The target is peptide methionine sulfoxide reductase, or possibly a single domain of it. The site of interest is formed mostly by helices and the loops beside them, and the binder is a 120-residue nanobody.

Target sequence: MPGTMTAGGKTLPSIQATFEDALAKLPDGDIDGHFGNRPWGVTVKRSEDGKRIWLYGEELSGTDIVSFNLYRLAGPGPILKPCEMSSAKVIEFVLGFVPSTAKAASRP

Starting nanobody: QWQLVESGGGLVQAGGSLRLSCTASGFTVSDYGMGWYRQTAGNEREWVALIFSTGNIVYADSVKGRFTISRDNAKNTVYLQMNSLKPEDTAVYYCTAIDLNGPDGIAEYWGQGTPVTVSS

Computed backbone of the complex, before any changes:
Amino acid sequence: MPGTMTAGGKTLPSIQATFEDALAKLPDGDIDGHFGNRPWGVTVKRSEDGKRIWLYGEELSGTDIVSFNLYRLAGPGPILKPCEMSSAKVIEFVLGFVPSTAKAASRP
Amino acid sequence: QWQLVESGGGLVQAGGSLRLSCTASGFTVSDYGMGWYRQTAGNEREWVALIFSTGNIVYADSVKGRFTISRDNAKNTVYLQMNSLKPEDTAVYYCTAIDLNGPDGIAEYWGQGTPVTVSS
């Protein structure tokens, strides 16, 4: 079967690895930016043990939201849990969100 | 059966352009995430561009502004227009279809790949 790969609990699909790399680039705390050429505010919180990442985003000029948890479990590996929305929406958002100038990253 | 057939790869000089095509059979491209990854020898596949079923498009930083993904639903085909090519774009380019809402989680389907070589 040419070119077929199925995601499993122990091997990350390419799209999920892509998602996690993009998520890892976001700093903790409040982040302003754009998605779909519209302004969004995003909050990222990471647990101290590294096993849980929360993201909540809201469209500043509208009513749309994004919300999810990512759990990093040793056995099954990373588990994405969207909050009342599809995984597709969450993945789309994180890959397409463009933070504004990285003001926090340049702070001493 | 689900199949993805890439075409359009080849040899091109730096600064040039190339258009890749990916024609799907067995499913409708607009129902799934469609996109392109690329791979060089000894490395993992690298994300290039994705178009989601919603029509939203995302690009890797390394290709943003130079590459354009598009979808022609009548031909059940996804394209990657690659402009301002650089030698570091040399790779095998793979088309993928991604079912993000499958009953058993994420399922990914891949074409056989089309080689692109960008000479300096």

All structures and binding outcomes here are computational estimates, and none has been measured. Nanobody residues are numbered sequentially, not by an antibody scheme. Each trial modifies the current lead, meaning the best design so far, and is compared with it.

## Trial 1: E108I

Glu108, in the binder's CDR3 loop, becomes isoleucine. The starting design has no reliable placement on the target, so its contacts are unknown. This variant is predicted to bind less tightly than the start. It cannot be placed with confidence either, which leaves the result unexplained.

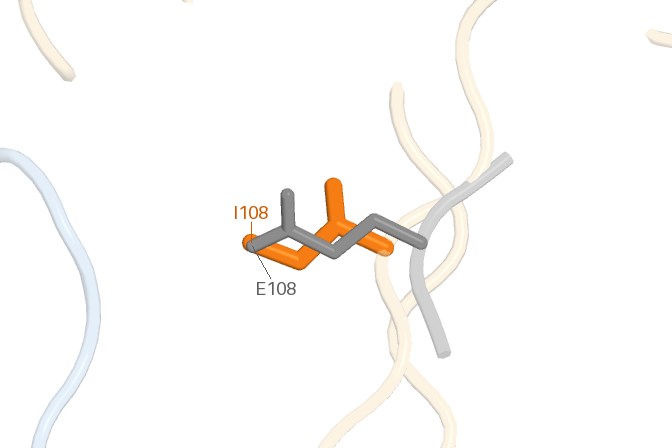
E108I, with the old binder laid onto the new pose, the old side chain gray and the new one orange; target residues, blue in close-ups, are too distant to appear. Each close-up shows one of several predicted models, with close polar atoms joined by dashes; the text follows the consensus of the predictions, so the two can differ.

## Trial 2: F52Y+V58I

In the binder's CDR2, Phe52 gains a hydroxyl and Val58 grows by a carbon. The binder bearing this pair is expected to engage the target less tightly than the current lead does. Its pose remains uncertain, and neither substitution can be blamed alone.

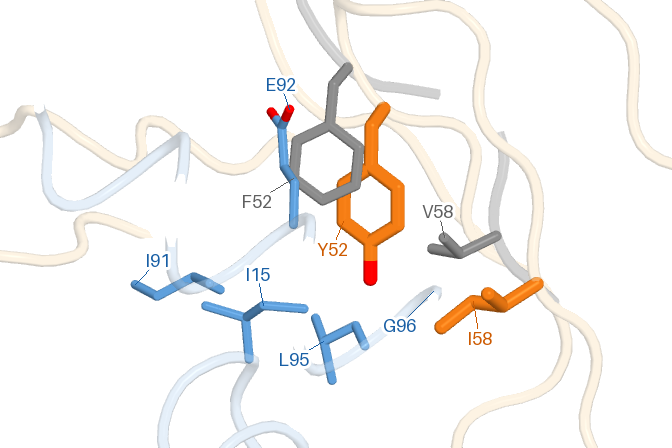
F52Y+V58I, with target residues Ile15, Ile91, Glu92, Leu95 and Gly96.

## Trial 3: F52H+V58I

The same V58I now accompanies histidine, a smaller and more polar ring, at binder position 52. Computed recognition of the target is poorer than in the current lead. There are no dependable contacts to say why.

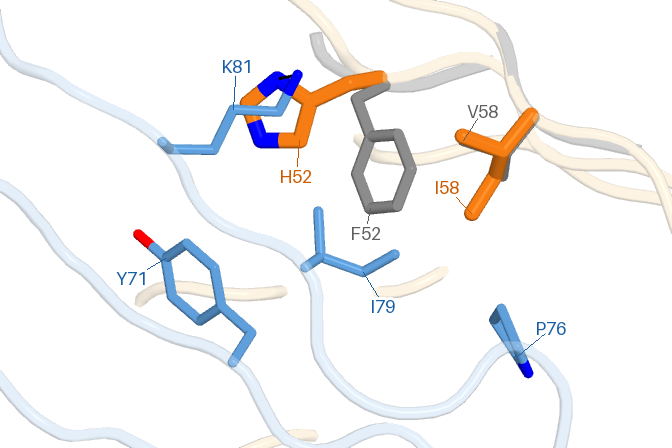
F52H+V58I, with the old binder laid onto the new pose, beside target Tyr71, Pro76, Ile79 and Lys81.

## Trial 4: E108F

The binder's Glu108 trades its negative charge for an aromatic ring. The modelled interaction weakens, and the pose is still unresolved. Isoleucine and phenylalanine both do worse than glutamate, suggesting that hydrophobic bulk cannot replace the acid.

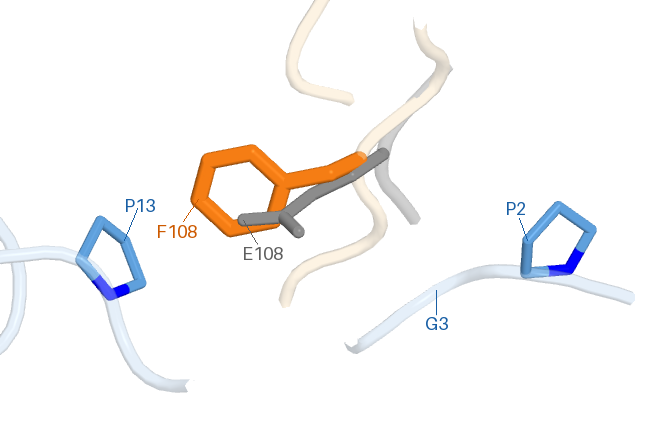
E108F, with the old binder laid onto the new pose, near target Pro2, Gly3 and Pro13.

## Trial 5: F52N

Small, polar asparagine replaces the binder's Phe52. This form is predicted to grip the target less tightly, so the start remains the current lead. The lost hydrophobic ring may matter, though no trustworthy pose shows how.

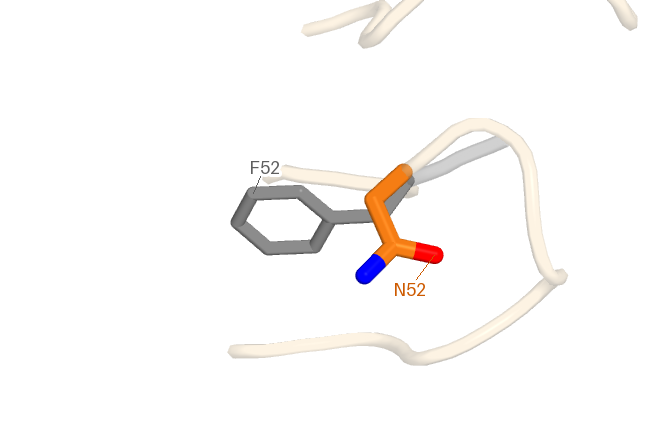
F52N, with the old binder laid onto the new pose and no target residue close enough to draw.

## Trial 6: I98A+N101D

In the binder's CDR3, Ile98 shrinks to alanine and Asn101 becomes its charged counterpart, aspartate. With this pair, the binder is predicted to hold the target more firmly. Both substitutions are carried forward.

A credible pose now emerges. Ala98 only grazes the target's Ile15, while Asp101 rests against target Ser86 and Ser87 and hydrogen-bonds to the backbone of Ser87 and Ala88. A helix begins here, and the exposed NH groups of a helix's first turn generally suit a carboxylate. Alanine may also relieve crowding, but this trial cannot divide the credit.

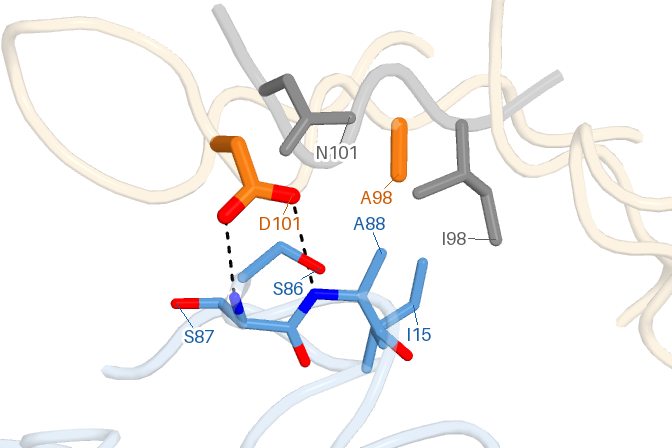
I98A+N101D, with target Ile15, Ser86, Ser87 and Ala88.

## Trial 7: V58I

The binder's Val58, which leans on the target's Leu95, becomes isoleucine with no accompanying change. This variant is computed to bind far less tightly than the current lead, and its placement becomes unreliable. Both side chains are hydrophobic and branched, so the likely problem is too little room for the extra carbon.

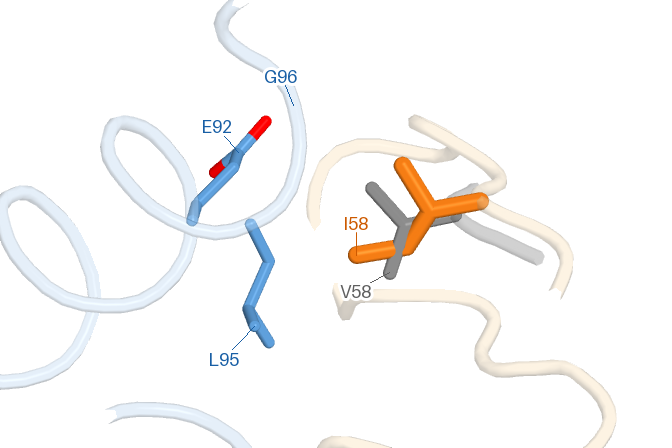
V58I, with target Glu92, Leu95 and Gly96.

## Trial 8: F52T+Y109L

Threonine replaces the binder's Phe52, which lies against target Ile91 and Glu92. Leucine replaces Tyr109, a CDR3 residue with no consistent target contact. The binder bearing both is predicted to engage the target much less tightly. No clear pose survives. Losing the ring's packing is a plausible cause, in line with F52N, although Y109L may contribute.

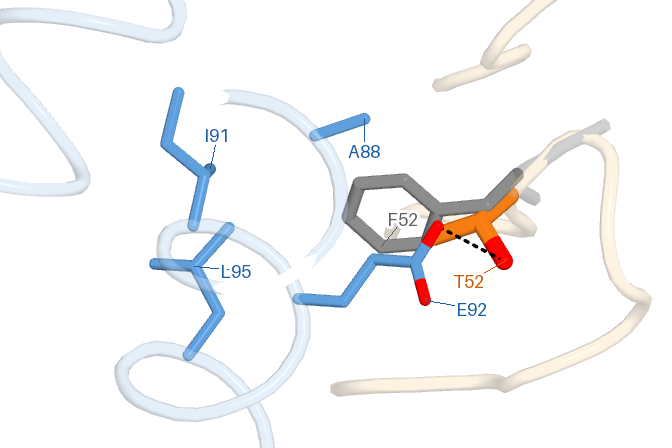
F52T, with target Ala88, Ile91, Glu92 and Leu95.

## Trial 9: E108N

In the current lead, Glu108 touches target Pro13 and Ser14 and hydrogen-bonds to the backbone of Ser14 and Ile15. With asparagine in its place, predicted recognition is far poorer, and the pose becomes uncertain. These target residues mark the start of another helix. A shorter, neutral side chain probably lacks the reach and charge to cap it, and the earlier isoleucine and phenylalanine could not do so either.

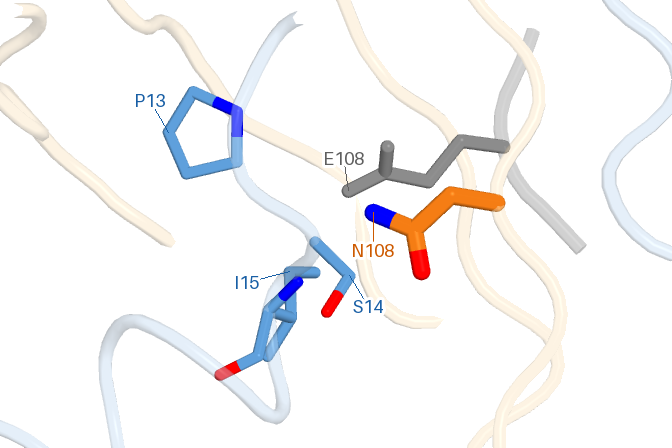
E108N, with target Pro13, Ser14 and Ile15.

## Trial 10: L50V+D101Q

The binder's Leu50, a CDR2 residue touching target Ile15, shortens to valine. Its Asp101, bonded to the backbone of target Ser87 and Ala88, becomes glutamine. The modelled interaction is greatly weakened, with no convincing pose. Valine may fall short of Ile15, and the longer, uncharged glutamine may fit the helix end poorly, but the effects cannot be separated.

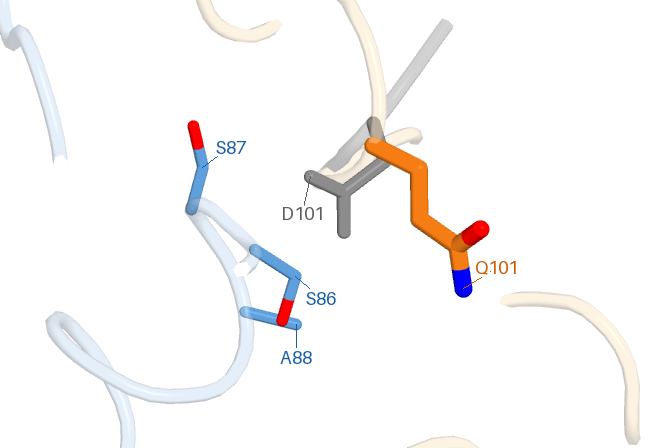
D101Q, with target Ser86, Ser87 and Ala88.

## Trial 11: L100F+E108H

Phenylalanine replaces CDR3's Leu100, which contacts target Ile15 and Ala88, and histidine replaces Glu108 at the backbone of target Ser14 and Ile15. This form is expected to grip the target far less tightly. It cannot be reliably positioned. The missing carboxylate, the extra bulk at position 100, or both could be responsible.

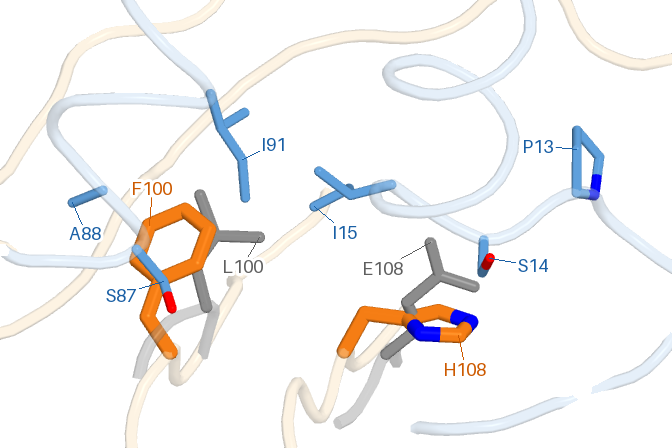
L100F+E108H, with target Pro13, Ser14, Ile15, Ser87, Ala88 and Ile91.

## Trial 12: A107R

The binder's Ala107, in CDR3, makes no lasting contact with the target. With arginine there, the binder is predicted to hold the target more firmly, and this variant becomes the current lead. Arg107 finds no stable partner on the target either, so contacts do not explain the gain. An effect on loop shape or overall charge is possible.

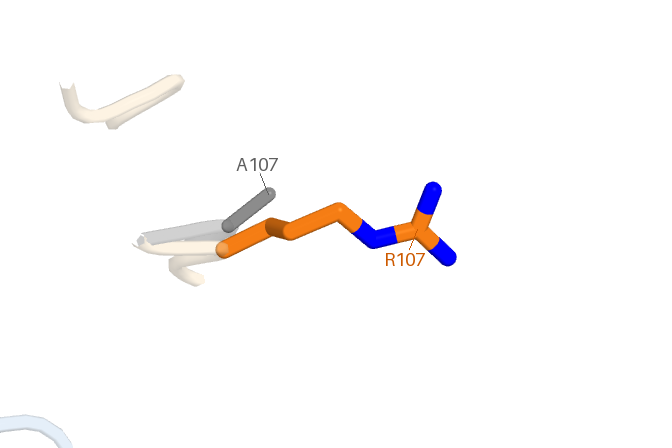
A107R, with no target residue near enough to show.

## Trial 13: I57T+I106F

Ile57, in CDR2 and without a regular target contact, becomes threonine. Ile106, in CDR3 and nestled against target Pro13 and Gln16, becomes phenylalanine. The variant is computed to bind far less tightly than the current lead, and it loses its defined pose. The ring may be too large for that spot, though an indirect effect of Thr57 cannot be excluded.

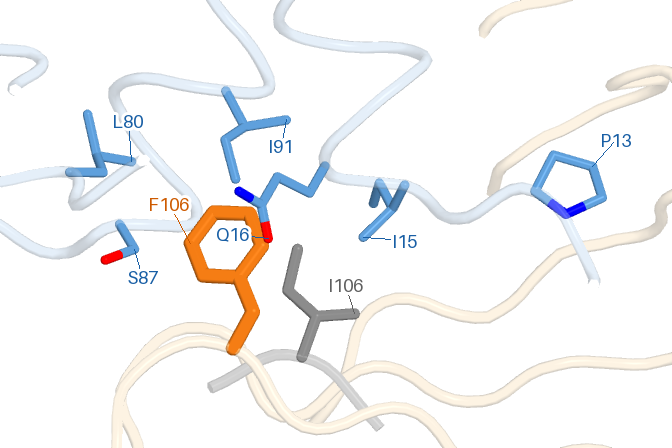
I106F, with target Pro13, Ile15, Gln16, Leu80, Ser87 and Ile91.

## Trial 14: A98I

The binder's Ala98, just brushing target Ile15, returns to isoleucine. The binder bearing A98I is predicted to engage the target less tightly, so alanine stays.

Ile98 does press against Ile15, as the binder's Ile106 now does too. However, binder residues Tyr37 and Leu50 lose their packing with Ile15, and Asp101 slips off target Ser86. The larger side chain seems to gain its contact at its neighbours' expense, which suggests that alanine contributed to the gain in trial 6.

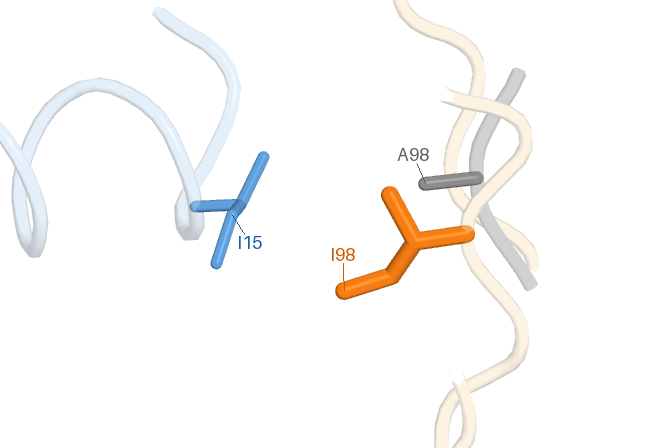
A98I, with target Ile15.

## Trial 15: G33A

Gly33, in the binder's CDR1, has no persistent target contact and now gains a methyl group. Predicted recognition improves over the current lead, and the substitution is kept. Ala33 makes no steady contact itself, but the binder's Leu100 now also reaches target Ile91. Alanine is less flexible than glycine and may help settle the neighbouring CDR3.

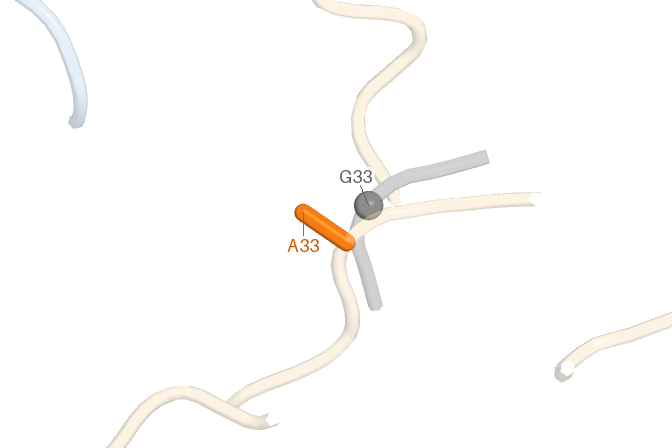
G33A, with no target residue within drawing range.

## Trial 16: L100F

The binder's Leu100, now tucked among target Ile15, Ala88 and Ile91, becomes phenylalanine on its own. The computed interaction weakens sharply.

The ring keeps Ala88 and Ile91 but exchanges Ile15 for Ser87. The binder's Asp101 loses its hydrogen bond to the Ala88 backbone, and its Ile106 and Glu108 leave target Pro13. New contacts, from binder Arg45 to Pro13 and a hydrogen bond from Glu108 to target Ser14, apparently do not compensate. The ring probably pushes CDR3 out of register.

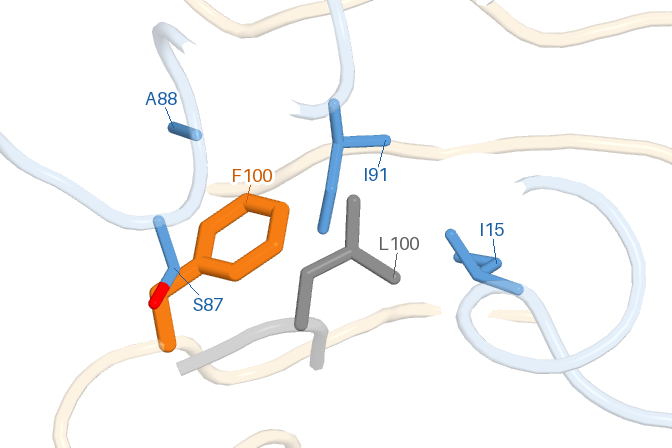
L100F, with target Ile15, Ser87, Ala88 and Ile91.

## Trial 17: Y109M

The binder's Tyr109, which has no steady partner on the target, becomes methionine. With Y109M, the binder is predicted to hold the target about as firmly, and the current lead is retained. Met109 touches target Met1, as do the binder's Trp2 and Tyr32, and Trp2 also meets target Pro2. Chain ends are often mobile, which may be why these extra contacts bring no clear benefit.

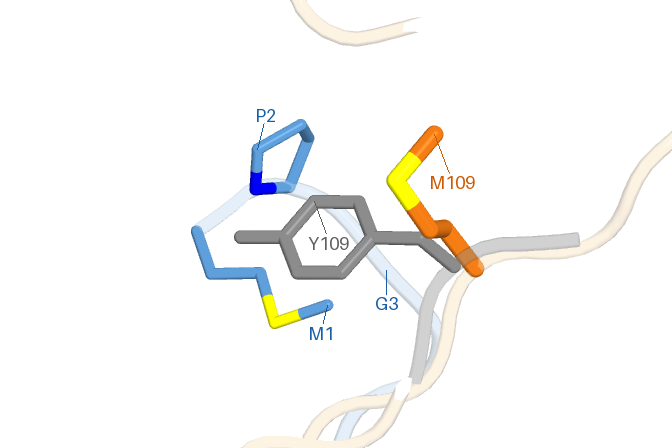
Y109M, with target Met1, Pro2 and Gly3.

## What the predictions favor

The best design in the series is G33A+I98A+N101D+A107R. It is predicted to bind far better than the start, with moderate confidence in its modelled interface.

Final nanobody: QWQLVESGGGLVQAGGSLRLSCTASGFTVSDYAMGWYRQTAGNEREWVALIFSTGNIVYADSVKGRFTISRDNAKNTVYLQMNSLKPEDTAVYYCTAADLDGPDGIREYWGQGTPVTVSS

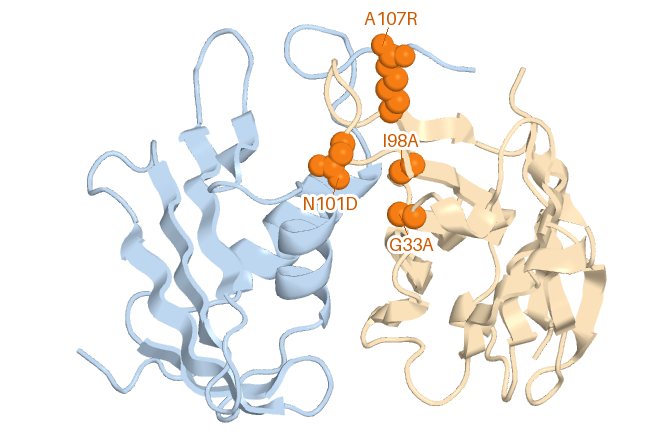
The final complex, with the target pale blue, the binder pale orange and the side chains that differ from the start as orange spheres.

The predictions favor a binder that offers an acidic side chain to the start of each helix: Asp101 at target Ser87 and Ala88, and Glu108 at target Ser14 and Ile15. The case for Glu108 is firmer, since position 101 only ever changes alongside another.

They also favor closely sized hydrophobic residues. The binder's Leu50 and Leu100 meet target Ile15, Phe52 covers Ile91 and Glu92, Val58 meets Leu95, and Ile106 lies against Pro13 and Gln16. A small Ala98 appears to leave room for this packing, while Ala33 and Arg107 help without steady contacts of their own.

Untested positions complete the modelled interface. The binder's Thr54 and Asn56 hydrogen-bond to target Glu92. In its framework, Tyr37 bonds to target Thr18 and the Ser14 backbone, Trp47 rests on Thr18 and Leu95, and Trp110 touches Ser14.

The predictions argue against removing the acids, making position 52 more polar, or adding bulk at positions 58, 98 and 100, and possibly 106. In these models, preserving the fit around the helices counts for more than adding contacts.